# Shaping a minibinder against a HigA-family antidote protein

The starting design is a 67-residue minibinder that lays two helices against an addiction module antidote protein of the HigA family, from Rhodospirillales.

Target sequence: MARMGRRMHPGRVLREEYMEPMRLDATGLAQALGVPPSQIAPVIEDQGPMTSDLALRLARCFRTSPQFWLGLQTAYDLATTQARFGAEIEARVQPLAA

Starting binder: SVVDRYEILMIEILRILRVYRRQYADARESGDSDEEKLDDLSEAIIYLQQELDALIQAFQEAISEDD

The two are predicted to dock like this:
């Protein structure tokens, strides 16, 4: 299960499922998005977050929703945080009385 | 878990999309002027992407409701 969450990292999905089959490199993607390569490199290299500006540009470019890209980021972050800190969070944080 | 099931399903659809996107790119590069084939591939790609868009929204609702 944790392995599948890592497969859904937005940078990996962008590289392997969108760029690679379309034979699009980082320079070509930056030109298509209308941004300098420095703005997309962090996401492509799994070093930075999917921003709302980038999600809107990718959605236009690849005919996705912007929520697709932001949702991938959320899913990856939650899976990673749950794996690393989930037991600690459940131990330290209790539900408020209903 | 519902979250895990959505992720599994999205990964399967992404695999199918990868194949169709490769087929579309190959058909265009070959100079193949079969517009029906290109249109069929484009429609399949659009349909599957719409399924992914819907799945990510259902996933977001599931993680909000679980907590």
């Amino acid at each position: 299960m944790a392995r599948m969450g890592r497969r859904m990292h937005p940078g990996r999905v962008l590289r392997e499922e969108y760029m690679e089959p379309m034979r699009l490199d980082a320079t070509g993607l930056a030109q298509a998005l209308g941004v300098p390569p420095s703005q997309i490199a962090p996401v492509i290299e799994d070093q930075g977050p999917m921003t709302s500006d980038l999600a809107l540009r990718l959605a236009r470019c690849f005919r996705t929703s912007p929520q697709f890209w932001l949702g991938l980021q959320t899913a990856y972050d939650l899976a990673t945080t749950q794996a690393r800190f989930g037991a600690e969070i459940e131990a330290r944080v209790q539900p408020l009385a209903a | 878990s519902v979250v895990d099931r959505y992720e599994i399903l999205m990964i399967e659809i992404l695999r199918i999309l990868r194949v169709y996107r490769r087929q579309y790119a190959d058909a265009r590069e070959s100079g193949d002027s079969d517009e029906e084939k290109l249109d069929d591939l484009s429609e399949a790609i659009i349909y599957l992407q719409q399924e992914l868009d819907a799945l990510i929204q259902a996933f977001q609702e599931a993680i909000s409701e679980d907590d």

The binder's first helix runs from the target's Met4, Arg7 and Met8, past Tyr18 and Pro21, to Arg23. It makes nonpolar contacts at one end and forms salt bridges with the target's Glu17, Glu20 and Arg23 farther along. The second helix covers the target from Arg63 to Ala75 and also reaches Tyr18.

All structures and binding outcomes here come from computation, and none has been measured. Each candidate carries one or more binder mutations and is compared with the baseline, the best design up to that point.

## Asp4 to Trp

What happens when Asp4, early in the first helix, becomes tryptophan? The predicted effect is negative, and the mutation is dropped. Aspartate only grazes the target's Met1, and with tryptophan no reliable pose emerges. So faint a contact does not explain the loss, though aspartate's charge may stabilize the start of the helix.

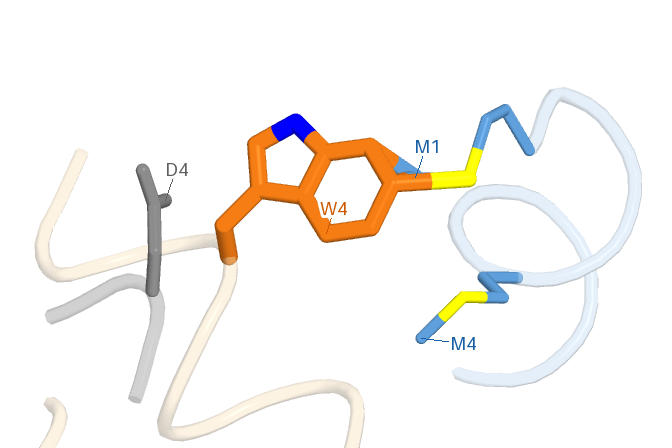
Asp4 to Trp near the target's Met1 and Met4, with the old side chain in gray, the new one in orange and target residues in blue. Dashes in these pictures mark polar contacts in a single prediction; a bond that most other predictions lack is treated as absent in the text.

## Met10 to Tyr

How does tyrosine fare in place of Met10 in the first helix? It is expected to hurt, so methionine stays. Met10 rests against the target's Met8, whereas the tyrosine candidate cannot be placed with confidence. A flexible chain may mold to that neighbor better than a rigid ring with a polar tip.

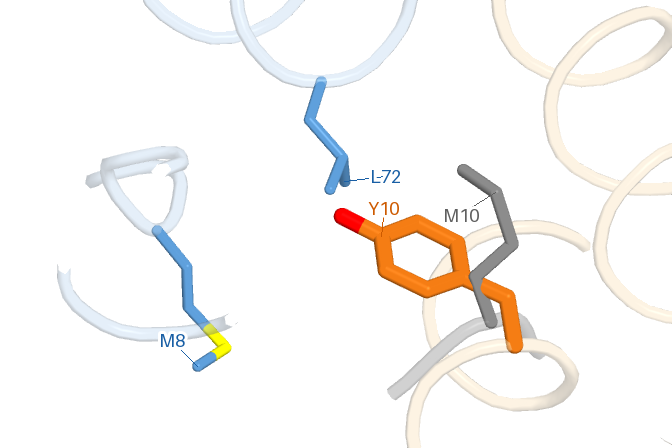
Met10 to Tyr, with the target's Met8 and Leu72.

## Glu29 to Gln

Does it matter if Glu29, late in the first helix, becomes neutral glutamine? The modelled interaction is essentially unchanged, and the baseline stands. A salt bridge to the target's Arg23 becomes a hydrogen bond to the same residue. A polar partner seems sufficient, perhaps because the binder's Asp26 already offers that arginine a negative charge.

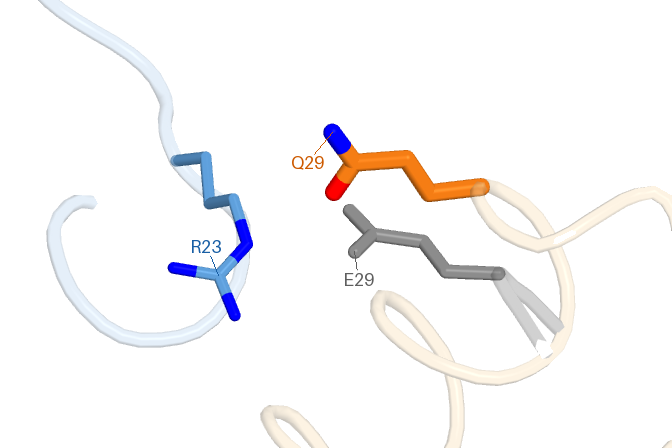
Glu29 to Gln beside the target's Arg23.

## Ile11 to Ala

What if Ile11 in the first helix shrinks to alanine? The predicted effect is neutral, and the mutation is not kept. Isoleucine lies against the target's Arg7 and Met8, while alanine merely brushes Met8. That packing apparently contributes little, a reminder that a visible contact need not be an important one.

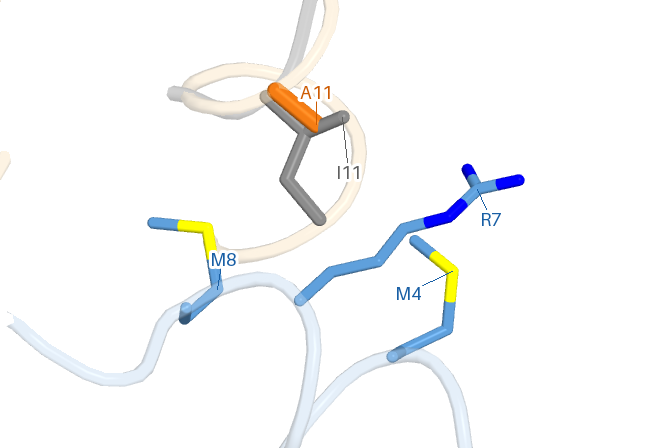
Ile11 to Ala, with the target's Met4, Arg7 and Met8.

## Asp4 to Gly

And if Asp4 becomes glycine? The modelled interaction gets much weaker, so aspartate remains. Its slight touch on the target's Met1 is again too little to explain why the pose turns uncertain. Since both a large replacement and a tiny one fare poorly, aspartate may be supporting the binder's own helix, which flexible glycine would loosen further.

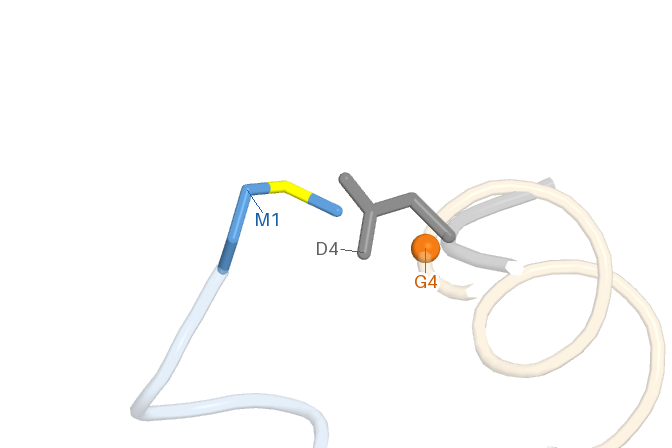
Asp4 to Gly near the target's Met1, with the variant laid onto the earlier design's pose.

## Leu14 to Asn

What does asparagine do at Leu14, midway along the first helix? It is expected to hurt badly and is discarded. Leucine nestles among the target's Met8, Val13, Glu17 and Tyr18, but asparagine yields no dependable pose. The two are similar in size, so the likely problem is a polar amide in a largely nonpolar hollow, where it gives up water and gains little in return.

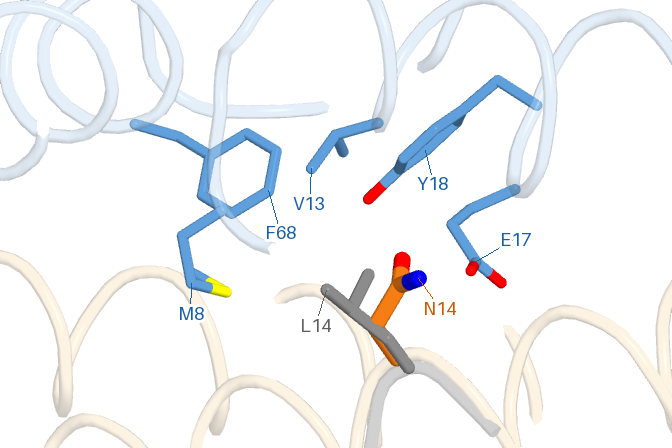
Leu14 to Asn among the target's Met8, Val13, Glu17, Tyr18 and Phe68, with the variant laid onto the earlier design's pose.

## Gln60 to Ile

What follows when Gln60 in the second helix becomes isoleucine? The predicted effect is positive, and this candidate becomes the baseline. Glutamine only skims the target's Gln67 and Gly71, whereas isoleucine settles onto Gly71 and Thr74. Glycine leaves an open patch on a helix, which a branched nonpolar side chain can cover. That gain seems to outweigh the lost packing between the binder's Asp53 and the target's Thr64.

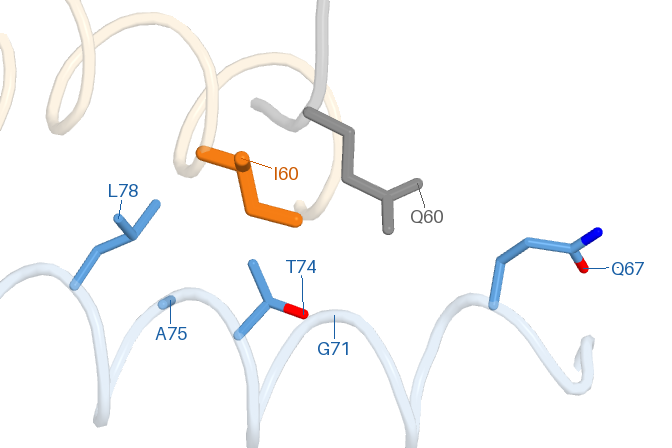
Gln60 to Ile, with the target's Gln67, Gly71, Thr74, Ala75 and Leu78.

## Ile56 to Leu

One turn earlier, does swapping Ile56 for leucine make a difference? The modelled interaction holds about level, so isoleucine stays. Leucine keeps the contacts with the target's Gly71 and Leu72 and adds Phe68. Elsewhere, the binder's Ala25 meets target Met22 and its Ser42 hydrogen-bonds to target Arg63. However, the binder's Arg21 leaves target Pro21, and its Asp53 loses packing and a backbone hydrogen bond with target Ser65. These gains and losses may cancel.

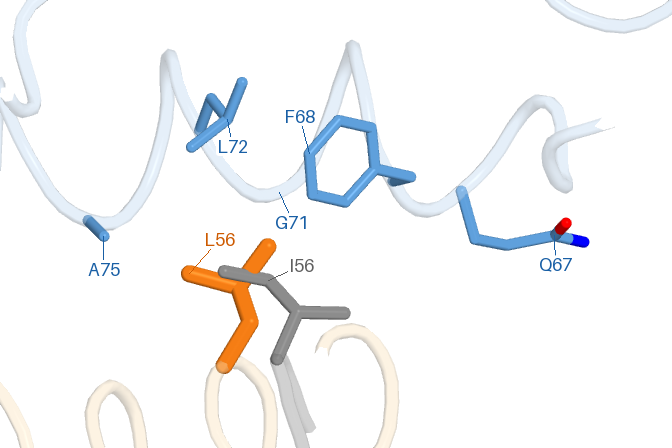
Ile56 to Leu, with the target's Gln67, Phe68, Gly71, Leu72 and Ala75.

## Ala25 to Val

What comes of enlarging Ala25 in the first helix to valine? The mutation is expected to help and is carried forward. Alanine hardly reaches the target's Pro21 and Arg23, while valine presses against Met22, plausibly filling a small nonpolar gap. The binder's Arg22 also gains a hydrogen bond to the backbone of target Glu20, although it comes close to the like charge of target Arg23.

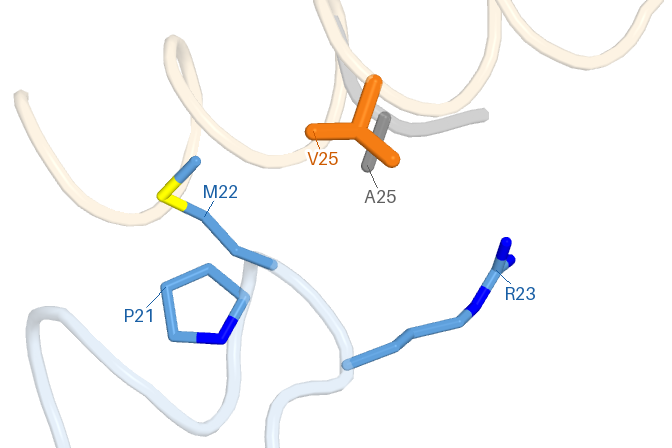
Ala25 to Val beside the target's Pro21, Met22 and Arg23.

## Ile11 to Leu and Arg18 to Tyr

How does the first helix take Ile11 to Leu together with Arg18 to Tyr? The predicted effect is neutral, and neither is adopted. In this baseline Ile11 contacts only the target's Met8, and leucine adds Arg7. Tyrosine gives up Arg18's salt bridge to target Glu17, keeps the contact with Pro21 and leans on Glu20. The binder's Arg21 gains target Met22, while its Ile63 loses a backbone hydrogen bond to target Gln82. New packing may offset the lost polar contacts, but the two mutations cannot be judged separately.

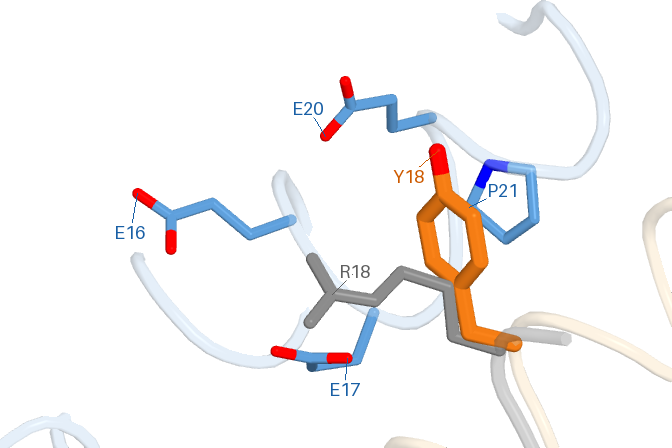
Arg18 to Tyr, with the target's Glu16, Glu17, Glu20 and Pro21.

## Gln49 to Lys

What if Gln49 in the second helix becomes lysine? The predicted effect is strongly negative, so glutamine is retained. It hydrogen-bonds to the target's Tyr18 and rests on Thr64, and with lysine the complex has no trustworthy arrangement. Glutamine can both donate and accept hydrogen bonds. Lysine can only donate, and its charge may be poorly tolerated near the target's Arg63.

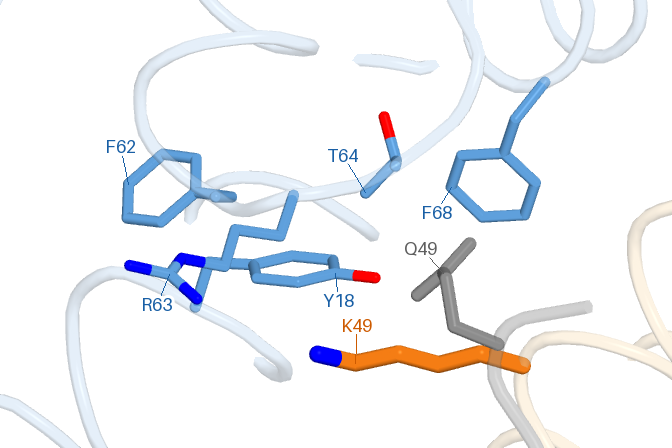
Gln49 to Lys, with the target's Tyr18, Phe62, Arg63, Thr64 and Phe68.

## Ile11 to Glu

How does a negative charge fare, with Ile11 changed to glutamate? The modelled interaction is neither stronger nor weaker, and the baseline stays. Glutamate still lies against the target's Met8 and forms a salt bridge with Arg12, but it also approaches the negative Glu17. The binder's Ile63 again loses its backbone hydrogen bond to target Gln82. Attraction and repulsion may balance at a position that already looks permissive.

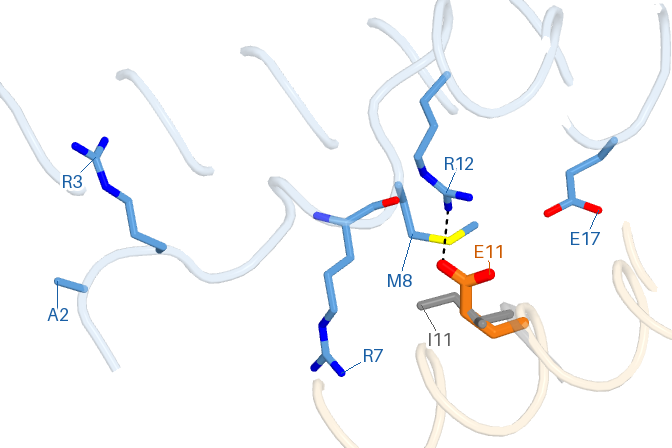
Ile11 to Glu, with the target's Ala2, Arg3, Arg7, Met8, Arg12 and Glu17.

## Ile11 to Met and Arg21 to Lys

What about Ile11 to Met combined with Arg21 to Lys, both in the first helix? The modelled interaction gets stronger, and both enter the baseline. Methionine extends the contact from the target's Met8 to Arg7. Lysine keeps arginine's packing on target Tyr18 and Pro21, adds Met22 and hydrogen-bonds to the backbone of Glu17. Meanwhile, the binder's Arg22 loses both its backbone hydrogen bond with target Glu20 and its closeness to target Arg23. Lysine's slim chain may suit this spot, but no candidate isolates either mutation, so the credit belongs to the pair.

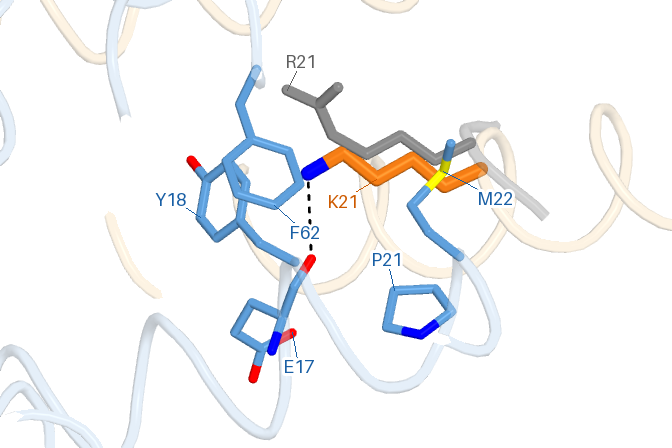
Arg21 to Lys, with the target's Glu17, Tyr18, Pro21, Met22 and Phe62.

## Arg28 to Leu

Does anything shift when Arg28, late in the first helix, becomes leucine? The predicted effect is negligible, and arginine stays. Neither side chain makes lasting contact with the target, so the added nonpolar surface presumably has nothing there to cover.

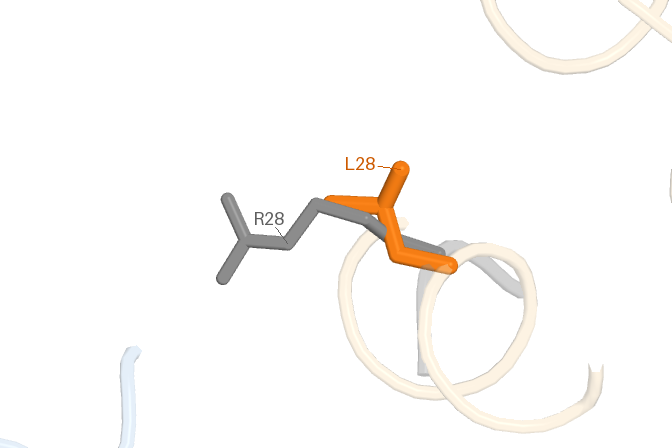
Arg28 to Leu, with no target residue close enough to be drawn.

## Ile56 to Leu, revisited

How does Ile56 to Leu fare on the present baseline? This time it is expected to hurt, and it is set aside. Leucine again adds the target's Phe68 to Gly71 and Leu72. Yet the binder's Glu7, Leu14 and Asp53 lose their packing on target Met8, Val13 and Ser65, respectively. In both backgrounds leucine seems to shift how the binder sits, and here no gains elsewhere compensate.

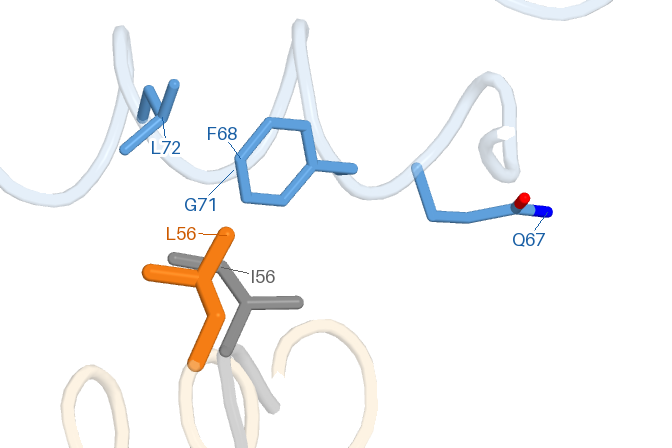
Ile56 to Leu, with the target's Gln67, Phe68, Gly71 and Leu72.

## Arg15 to Gln and Ile56 to Lys

What results from Arg15 to Gln in the first helix plus Ile56 to Lys in the second? The modelled interaction gets far weaker, and both are dropped. Arg15 has only a glancing contact with the target's Glu17, while Ile56 sits on Gly71 and Leu72. With both replaced, no convincing pose is found. A charge on that nonpolar patch is a plausible cause, but the pairing leaves the blame unsettled.

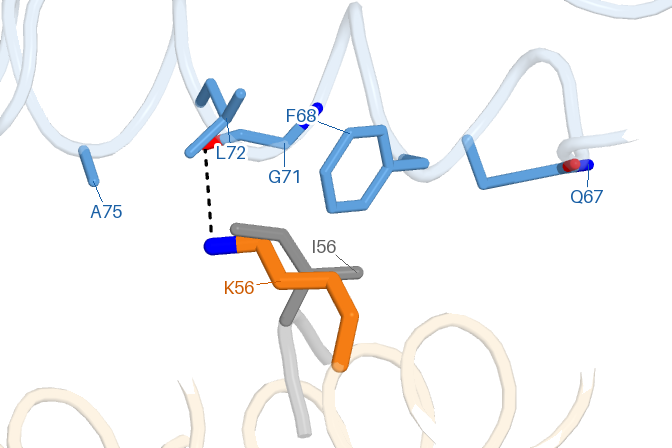
Ile56 to Lys, with the target's Gln67, Phe68, Gly71, Leu72 and Ala75.

## Asp67 to Ser

What if Asp67, in the binder's C-terminal tail, becomes serine? It is expected neither to help nor to hurt, and the baseline is kept. Aspartate has no stable partner on the target, and serine only brushes Gln82 and Glu90, probably too lightly to matter.

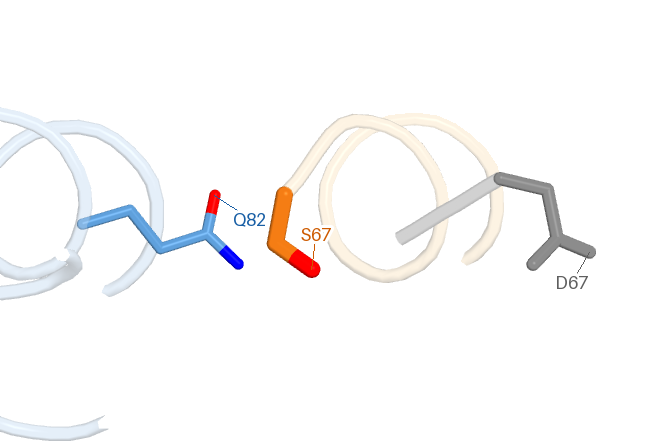
Asp67 to Ser near the target's Gln82, with the old binder laid onto the new pose.

## The resulting design

The best design carries Ile11 to Met, Arg21 to Lys, Ala25 to Val and Gln60 to Ile. Its modelled interaction is much stronger than that of the starting design, and its interface is predicted with confidence.

Final binder: SVVDRYEILMMEILRILRVYKRQYVDARESGDSDEEKLDDLSEAIIYLQQELDALIQAFIEAISEDD

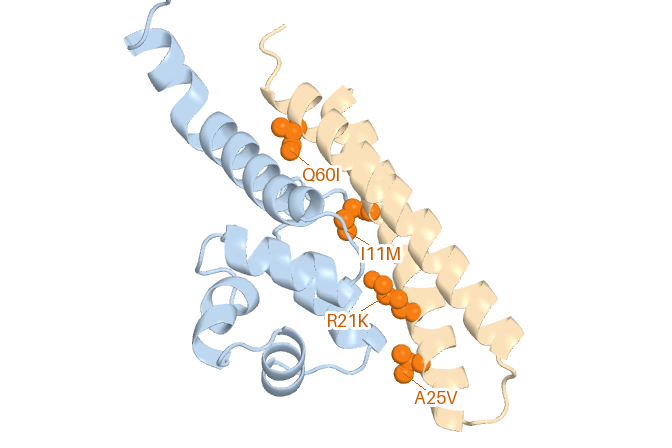
The whole final complex, with the target in pale blue, the binder in pale orange and side chains that differ from the start as orange spheres.

## What this target wants from a binder

Along the first helix, the predictions favor flexible Met10 against the target's Met8, nonpolar Leu14 against its Val13 and Tyr18, and compact Val25 against its Met22. The binder's Met11 and Lys21 are favored as a pair, though position 11 accepts varied side chains. Salt bridges line this helix, but a neutral hydrogen-bonding residue serves about as well at position 29.

Along the second helix, they favor a neutral amide at position 49 for the target's Tyr18, and isoleucine at positions 56 and 60 to cover the surface around its Gly71. The binder's Asp53 hydrogen-bonds to target Ser65, a contact never tested directly. Changes at binder positions 28 and 67 make little predicted difference.

The predictions argue against tryptophan or glycine in place of the binder's Asp4, tyrosine at 10, a polar amide at 14 and lysine at 49. At 56, leucine is neutral at best and lysine is suspect. Overall, they favor nonpolar side chains that turn a glancing touch into close packing while the central contacts stay in place.